User: The target is the copper chaperone PCu(A)C from Thalassotalea.

Target sequence: MKKILSLAFALFTFDIAAHHLIIEQPYAKETIPGSKVNSAYMVINNHSDKSLKLLSVTSPISDRIELHEHTFVDQMMKMQQVDAITIEAGDYVALQPHGYHLMIFKPKQALKAGKEIELSLYFDDGSTATIKVPVVGLSKKSNP

Starting antibody Fv, with heavy chain (HC) and light chain (LC) each numbered sequentially: VH: EVQLVESGGGLIQPGGSLRLSCAASGFTLSSYYMSWVRQAPGKGLEWVSVIDSDGDTYYADSVKGRFTISRDNSKNTLYLQMSSLRAEDTAVYYCARGGQRIIKYWGQGTMVTVSS VL: DIQMTQSPFTLSASVGDRVTITCRASQSFFINVNWYQQKPGKAPKLLIYAHRILTSGVPSRFSGSESGTDFTLTISSLQPEDFATYYCQQRYKSKTTFGQGTKVEIK

Predicted structure:
């Protein structure tokens, strides 16, 4: 049995992919009493030389997580689902209020400030990023 | 490792033409958005043009119809063809990697002076 | 098109001062603001992206924040190497816009 060979396989396949994409400052807002929907935010930084598309997000906390954006239609802000979010090579995208964001529907338990949830992000190149996301209070400050 | 080296600047009369070049090293130029940004003496930064990774091009209104951004992938080189030059085009022209949201790597710039 | 109105145009300050520079965008949705530092005769350097994320190697005395259409760069305790011109920048629908710049000078 060659331990070096097994370690080399693990390092080659996963560590290289993980080093090219960084998810920064993720957070989810705590559940508003009476609401069945939560939001989550982050900055996705693509250090690779290939454009990436975020296709879907899953979590043990919910069976339904959608990619959404705010749009401006007939002088009114509205939210709509999008099929993907593109992050260009060497660039970033921000999931933020009044922009792109994640909608978490009917979480299996209320999200409480001070706890964290797990999100798995699926990209068009077949890669997956799994992150721990802190839950913050309903009045998050704009500057950390 | 990432390097961008502009060349081709100089003195030109109004109405003239000039082609700027930007030699890229340390990365594959065609994988990224590539931009030209200019700065008139004593003035602020002004975005000029971008070519995206698919080869689509976009221009500031001030240069549209007069300037053409292009690249030669075999030479890893970005170009800006400037025509119908005006005095207000006088600036240092920077080649930069980026232009979707971040413009992170910048060349040293090449000076273009448009004067009679 | 998105306009970026940067203020102040010039700021006089002493070493150790807290410095605040503001950019106002003409709309609030889909705006991501980056901040650049430029010293005389040199190319701009990216300091902050996505309003508030420090580029690797940038000192923690630099910070960014946002409120509605107002985006702020703060230097908590100005150092001698921080005397420079600062630019905000955004991109929307294929066009990039820089603020007019703020020159930070020795008082």
């Amino acid at each position: 049995m060659k331990k070096i060979l097994s370690l080399a396989f693990a390092l080659f396949t996963f560590d290289i992919a993980a080093h090219h994409l960084i998810i920064e400052q993720p957070y989810a807002k705590e559940t508003i009493p009476g609401s069945k929907v939560n939001s989550a935010y982050m900055v996705i930084n693509n250090h690779s030389d290939k454009s990436l598309k975020l296709l879907s997000v899953t979590s043990p906390i919910s069976d339904r997580i959608e990619l959404h954006e705010h749009t401006f239609v007939d002088q009114m802000m509205k939210m709509q689902q999008v099929d993907a979010i593109t992050i260009e090579a060497g660039d970033y995208v921000a999931l933020q209020p009044h922009g792109y964001h994640l909608m978490i529907f009917k979480p299996k338990q209320a999200l409480k400030a001070g706890k964290e949830i797990e999100l798995s992000l699926y990209f068009d190149d077949g890669s997956t990023a799994t992150i721990k996301v802190p839950v913050v209070g309903l009045s998050k400050k704009s500057n950390p | 490792e990432v390097q961008l080296v502009e060349s081709g600047g100089g003195l030109i009369q109004p109405g003239g033409s000039l082609r700027l070049s930007c030699a890229a090293s340390g990365f594959t130029l065609s994988s990224y958005y590539m931009s030209w940004v200019r700065q008139a003496p004593g003035k602020g930064l002004e975005w000029v043009s971008v070519i995206d990774s698919d080869g689509d091009t976009y221009y500031a209104d001030s240069v549209k119809g007069r300037f053409t951004i292009s690249r030669d992938n075999s030479k890893n080189t970005l170009y800006l063809q400037m025509s119908s030059l005006r005095a207000e085009d006088t600036a240092v022209y920077y080649c930069a990697r980026g232009g979707q949201r971040i413009i992170k790597y910048w060349g040293q710039g090449t000076m273009v002076t448009v004067s009679s | 098109d998105i306009q970026m109105t940067q203020s102040p145009f010039t700021l006089s300050a002493s070493v150790g001062d807290r410095v605040t520079i503001t950019c106002r965008a003409s709309q609030s949705f889909f705006i991501n603001v980056n901040w650049y530092q430029q010293k005389p005769g040199k190319a701009p350097k990216l300091l902050i992206y996505a309003h508030r994320i420090l580029t690797s190697g940038v000192p923690s005395r630099f910070s960014g924040s946002e409120s509605g259409t107002d985006f702020t760069l703060t230097i908590s305790s100005l150092q001698p190497e921080d005397f420079a011109t600062y630019y905000c920048q955004q991109r929307y629908k294929s066009k990039t816009t820089f603020g007019q710049g703020t020159k930070v000078e020795i008082k």

The structures and binding outcomes here all come from computer models of the interface, not from measurement.

What does LC Ile53Leu do?

Model: LC Ile53, in CDR-L2, rests against the target's Glu24 and Val43. The swap is computed to be neutral, so the starting design stays. Leucine keeps those neighbors and also reaches target Gln25. The two side chains are similar in size and hydrophobicity, and this patch appears to accept either shape.

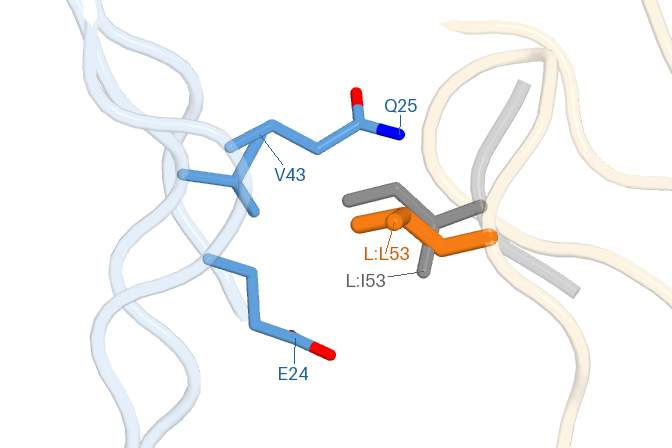
LC Ile53Leu near Glu24, Gln25 and Val43, with the old side chain gray, the new one orange and the target's residues blue. Only one of the repeated predictions is pictured each time, with dashes for its possible hydrogen bonds; some don't hold up in repeat predictions, and the text doesn't count them.

User: How about HC Ser31Asn, in CDR-H1?

Model: The serine lies against target Asp49. Replacing it makes no appreciable computed difference, and the swap is not kept. Asparagine forms a hydrogen bond to the backbone of Asp49, but a bond to an exposed loop may do little more than replace one with water.

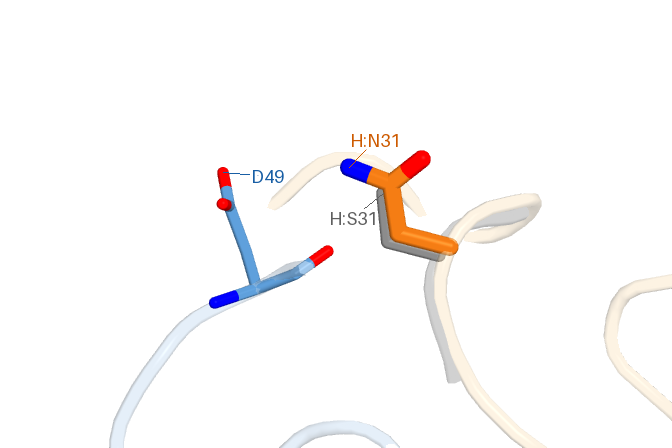
HC Ser31Asn beside target Asp49.

User: What happens with HC Arg101Leu?

Model: This CDR-H3 arginine leans on target Tyr92 and hydrogen-bonds through its backbone to target Asp91. The variant is computed to be level with the start, which remains the best design so far. Leucine preserves both interactions, although a few contacts elsewhere slip away. The positive charge seems dispensable, since the bond uses the main chain and a hydrocarbon side chain can cover the ring.

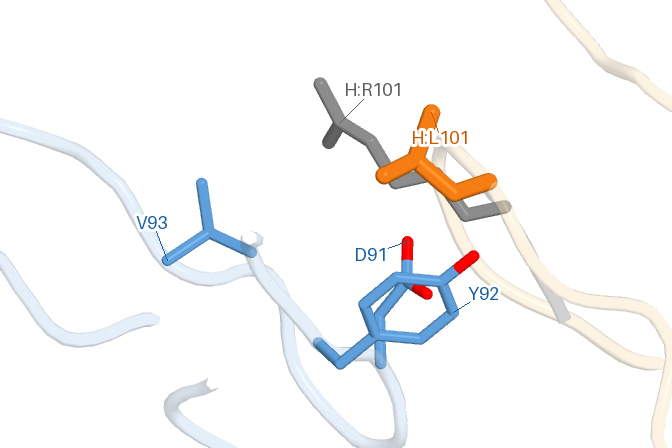
HC Arg101Leu with target Asp91, Tyr92 and Val93.

User: And HC Ile102Arg + LC Ile31Asn?

Model: HC Ile102 touches target Asp91 and Tyr92, with a backbone hydrogen bond to Asp91, while LC Ile31 bonds through its backbone to target Gln96. Together the swaps are computed to be neutral, and neither is carried forward. The arginine trades the Asp91 bond for bonds to target Asn45 and the Gly90 backbone, and the asparagine keeps the Gln96 bond. Nearby, LC Phe30 and LC Asn32 lose some contacts, so gains and losses may cancel.

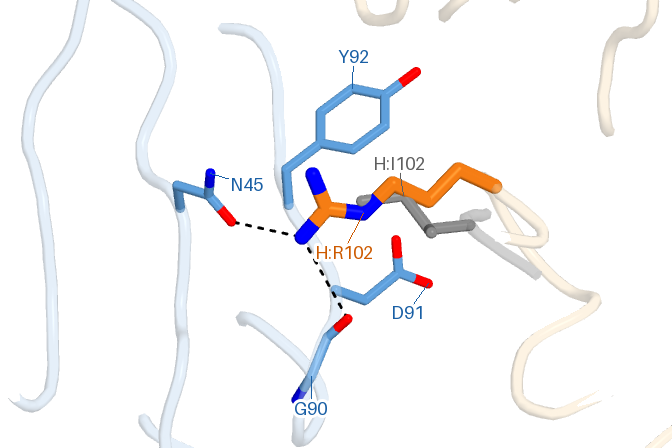
HC Ile102Arg among target Asn45, Gly90, Asp91 and Tyr92.

User: What about HC Arg101Tyr + LC Ala50Pro?

Model: Both original residues touch target Tyr92. LC Ala50, in CDR-L2, also hydrogen-bonds to it through the backbone and sits against target Val43. The computed outcome is about unchanged, leaving the start in place. HC Tyr101 retains the arginine's contacts. Proline, which has no backbone NH, still touches Tyr92 but gives up the bond and Val43. Its compact ring apparently fits, and added contacts elsewhere may offset the loss.

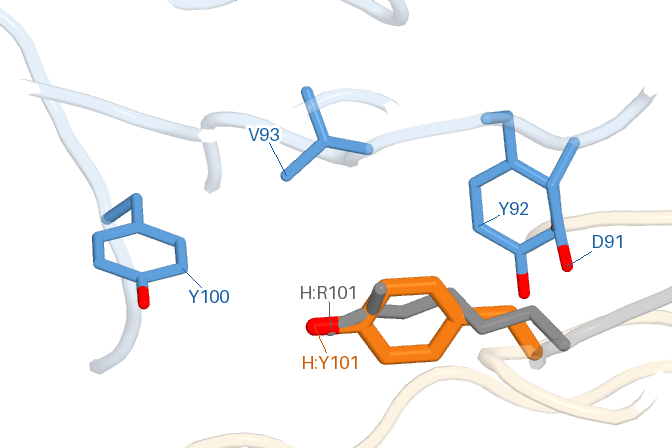
HC Arg101Tyr near target Asp91, Tyr92, Val93 and Tyr100.

User: How does HC Ser53Ala + LC Ala50Leu fare?

Model: HC Ser53, in CDR-H2, only grazes target Glu88, whereas LC Ala50 nestles against target Val43 and Tyr92. This pair is computed to be strongly unfavorable and is dropped. The model gives no reliable placement of the antibody, so there are no new contacts to read. Leucine may be too bulky for the alanine's space, though the paired swap prevents a firm attribution.

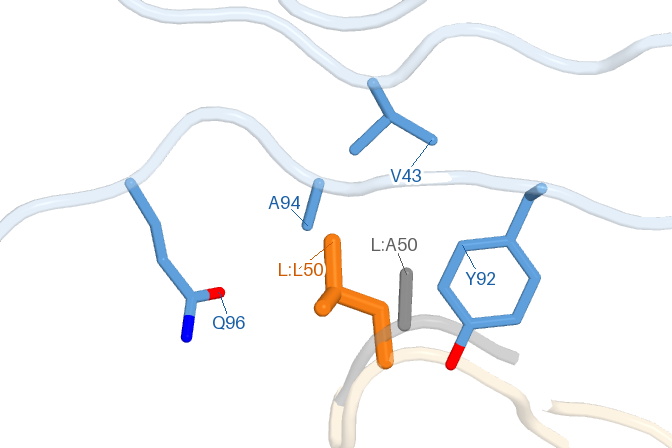
LC Ala50Leu with target Val43, Tyr92, Ala94 and Gln96.

User: What does the framework swap LC Tyr49Val do?

Model: LC Tyr49 hydrogen-bonds to target Glu24 and Asn45 and lies against Asn45 and Tyr92. On its own, the swap is computed to be highly unfavorable, so tyrosine stays. The modeled complex becomes too uncertain to describe. Valine has neither the reach of the ring nor its hydroxyl, which suggests that this framework residue anchors the interface by combining packing with polar bonds.

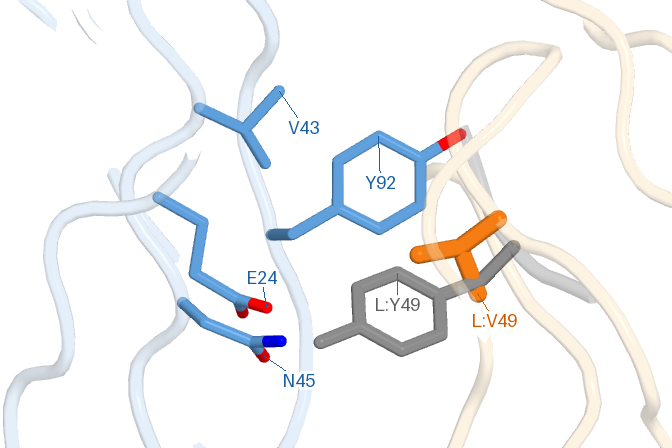
LC Tyr49Val near target Glu24, Val43, Asn45 and Tyr92.

User: And HC Ile102Leu?

Model: The isoleucine contacts target Asp91 and Tyr92 and makes its backbone bond to Asp91. Leucine is computed to be favorable, and this variant becomes the best design so far. It keeps the bond and the Tyr92 contact, while neighboring HC Arg101 now reaches target Val93. Moving the side-chain branch away from the backbone may let CDR-H3 settle better along this target strand, although the contact changes are too modest to establish that.

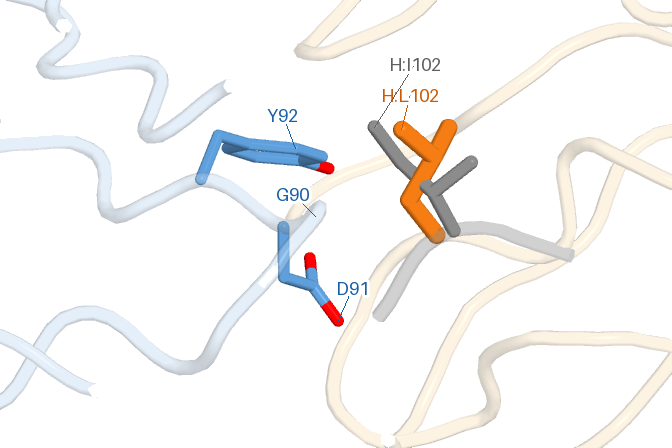
HC Ile102Leu beside target Gly90, Asp91 and Tyr92.

User: On that design, what about HC Gly99Ala + LC Ala50Tyr?

Model: HC Gly99 hardly reaches target Asp91, and LC Ala50 still sits against target Val43 and Tyr92. The combination is computed to be very unfavorable and is discarded. The new alanine touches Asp91, and the tyrosine adds target Ala94 and Gln96, but HC Gln100 loses its packing against target Glu88 and Asp91. Added bulk at either site could be shifting the fit. With leucine and tyrosine both appearing in large setbacks, and proline tolerated, LC position 50 probably has little spare room.

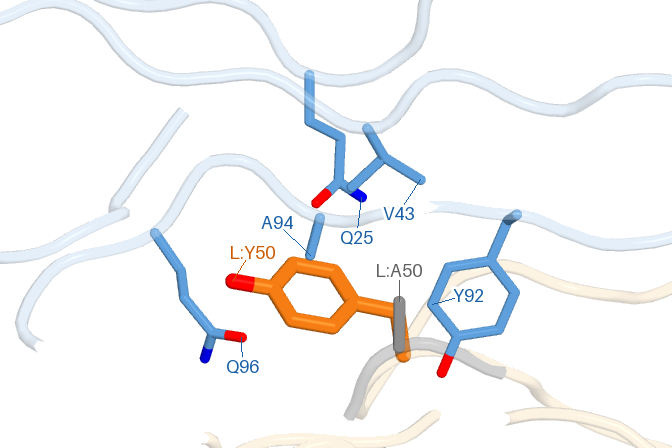
LC Ala50Tyr among target Gln25, Val43, Tyr92, Ala94 and Gln96.

User: What is the effect of HC Tyr33Arg?

Model: This CDR-H1 tyrosine rests against target Glu88. Arginine here is computed to be strongly unfavorable, so it is not adopted. It does form a salt bridge with Glu88, but CDR-H3 loosens: HC Leu102 loses its backbone bond to target Asp91, and HC Gln100 and HC Arg101 lose packing. The ring may help support that loop, a role an exposed charge pair would not fill.

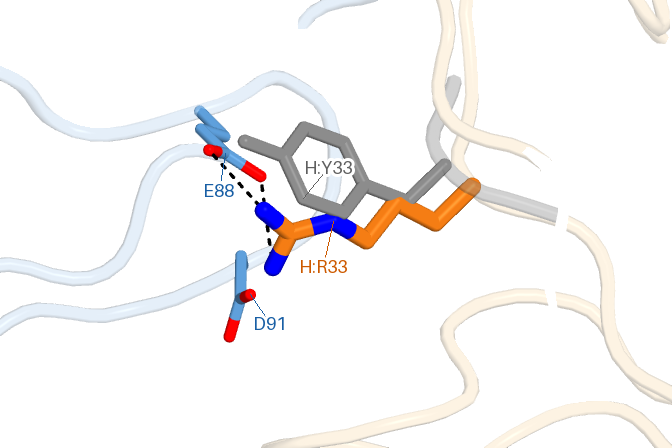
HC Tyr33Arg with target Glu88 and Asp91.

User: How about HC Gln100Gly + HC Leu102Ile?

Model: HC Gln100 touches target Glu88 and Asp91 and bonds to Asp91 through its backbone. HC Leu102 also bonds to Asp91 and touches target Tyr92. The pair is computed to be neutral, so the best design so far stands. Glycine has almost no target contact, while isoleucine keeps the bond and lies against both Asp91 and Tyr92. Since this undoes the earlier leucine swap without a net penalty, the glutamine looks expendable, and glycine may even compensate.

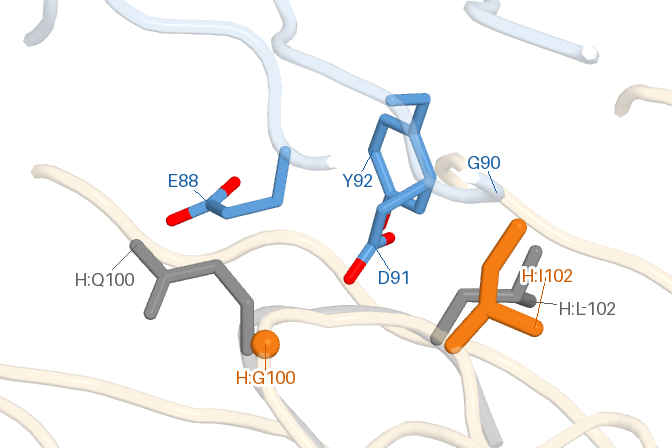
HC Gln100Gly + HC Leu102Ile near target Glu88, Gly90, Asp91 and Tyr92.

User: What happens with HC Tyr33Asp + LC Ile31Val?

Model: HC Tyr33 covers target Glu88, and LC Ile31 makes its backbone bond to target Gln96. This variant is computed to be unfavorable, and both swaps are left behind. Valine retains the bond, but aspartate makes no lasting target contact, and CDR-H3 again loses packing. Repulsion from Glu88 could contribute, yet the oppositely charged arginine also did poorly, making loss of the ring the likelier shared cause.

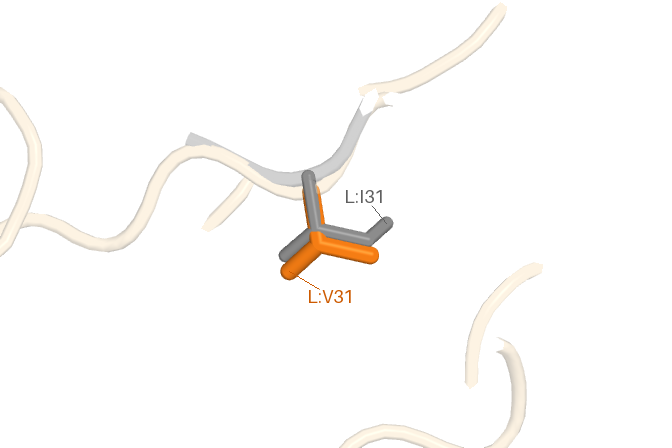
LC Ile31Val, with no target residue close enough to be drawn.

User: And HC Arg101Ile + LC Val33Phe?

Model: In the best design so far, HC Arg101 lies along target Tyr92 and Val93 and hydrogen-bonds to Asp91 and the Tyr92 backbone. LC Val33 just brushes Tyr92. These swaps are computed to be unfavorable together and are not kept. Isoleucine holds only the Tyr92 packing, and phenylalanine finds no consistent target partner. Leucine and tyrosine at HC position 101 both preserved the Asp91 bond, so its loss is a plausible cause, though the larger LC residue could also disturb CDR-L1.

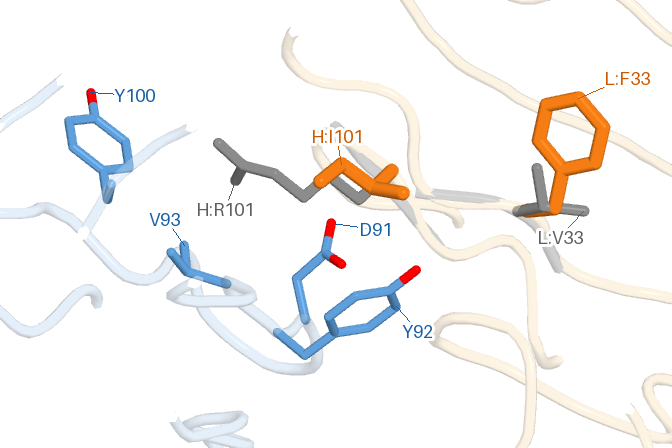
HC Arg101Ile + LC Val33Phe with target Asp91, Tyr92, Val93 and Tyr100.

User: What about HC Gln100Gly + LC Phe30His?

Model: HC Gln100 contacts target Glu88 and Asp91. LC Phe30, in CDR-L1, lies among target Glu69, His70, Gly99 and Tyr100, and shares a main-chain hydrogen bond with target His98. The pair is computed to be favorable, and both swaps enter the best design so far. Glycine again makes little contact. Histidine keeps most of the packing and the His98 bond, and adds hydrogen bonds to Glu69 and the His70 backbone. A polar ring seems well matched to this partly acidic patch, although glycine may share the credit.

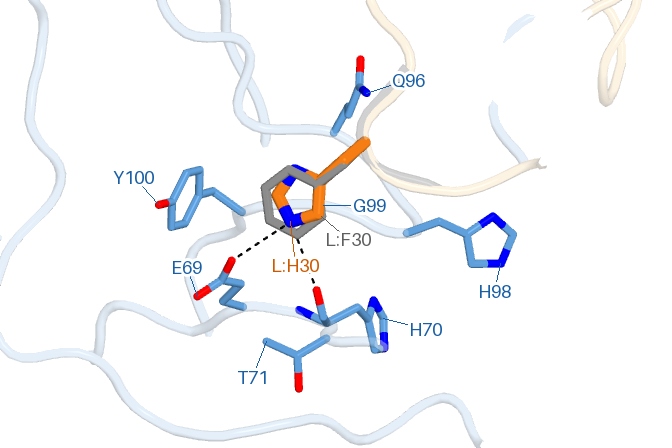
LC Phe30His among target Glu69, His70, His98, Gly99 and Tyr100.

User: How does HC Arg101Trp + HC Leu102Asn compare?

Model: Both original residues bond through their backbones to target Asp91 and touch Tyr92, with the arginine extending to Val93. The change is computed to be unfavorable, so they stay. Asparagine keeps the leucine's contacts. Tryptophan lies against Asp91 and Tyr92 but loses the arginine's hydrogen bonds and the Val93 contact. This echoes the isoleucine variant and points again to the Asp91 bond, though a more polar residue at HC position 102 may also carry a cost.

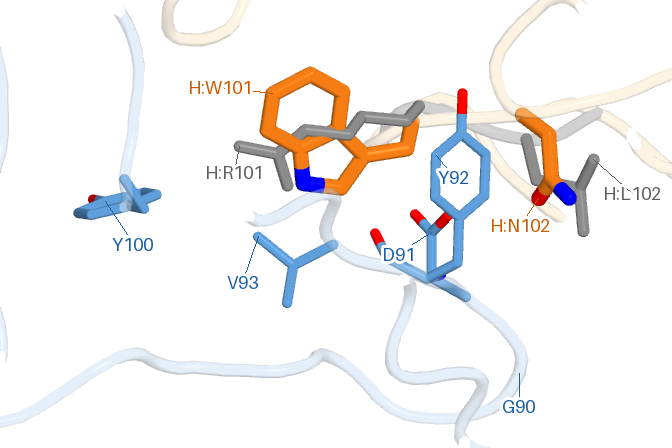
HC Arg101Trp + HC Leu102Asn near target Gly90, Asp91, Tyr92, Val93 and Tyr100.

User: And LC Asn32Thr + LC Arg91His?

Model: LC Asn32 touches target Tyr92, while LC Arg91, in CDR-L3, has no persistent target contact. Together the swaps are computed to be favorable, and both are kept. Threonine still touches Tyr92, histidine stays clear of the target, and LC Tyr49 shifts its packing from target Asn45 to Glu24. The contacts do not explain the gain, and neither swap is tested alone.

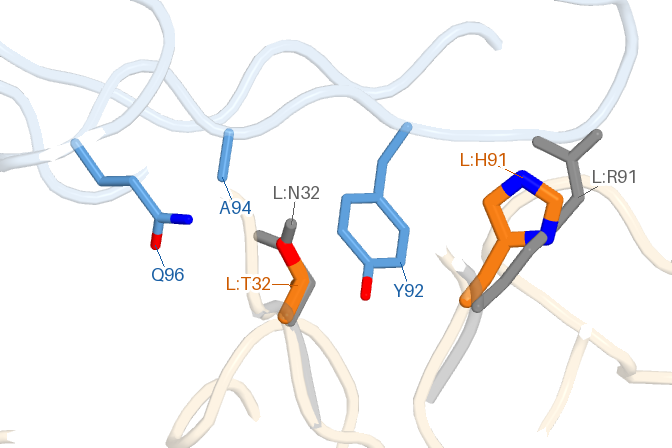
LC Asn32Thr + LC Arg91His with target Tyr92, Ala94 and Gln96.

User: Which design is best overall, and what does this target want from a binder?

Model: The best carries HC Gln100Gly + HC Ile102Leu + LC Phe30His + LC Asn32Thr + LC Arg91His. It is computed to be far more favorable than the start, with a confidently modeled interface.

Final sequence: VH: EVQLVESGGGLIQPGGSLRLSCAASGFTLSSYYMSWVRQAPGKGLEWVSVIDSDGDTYYADSVKGRFTISRDNSKNTLYLQMSSLRAEDTAVYYCARGGGRLIKYWGQGTMVTVSS VL: DIQMTQSPFTLSASVGDRVTITCRASQSFHITVNWYQQKPGKAPKLLIYAHRILTSGVPSRFSGSESGTDFTLTISSLQPEDFATYYCQQHYKSKTTFGQGTKVEIK

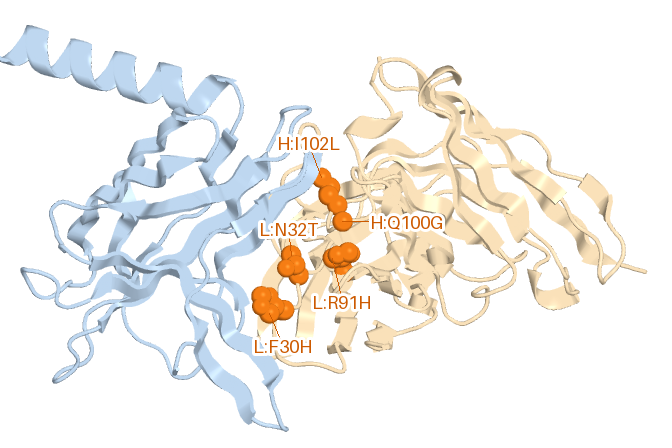
The whole final complex, with the target pale blue, the binder pale orange and the side chains that differ from the start as orange spheres.

The predictions favor a binder that surrounds target Tyr92 and holds neighboring Asp91 with backbone hydrogen bonds from HC positions 101 and 102. Leucine is preferred at 102, while 101 accepts arginine, leucine or tyrosine, all of which keep that bond. On the light chain, they favor tyrosine at 49 to link target Glu24, Asn45 and Tyr92, and a compact residue at 50. At HC position 33, they favor tyrosine against target Glu88.

With less certainty, because the swaps come in pairs, they also favor a polar ring at LC position 30 facing target Glu69 and His70, glycine at HC position 100, and LC Thr32 together with LC His91.

The predictions argue against shrinking LC Tyr49 to valine, adding bulk at LC position 50, replacing HC Tyr33 with either charge, or disrupting the backbone bonds to Asp91. An extra contact, even a salt bridge, brings no predicted benefit here when it unsettles that core.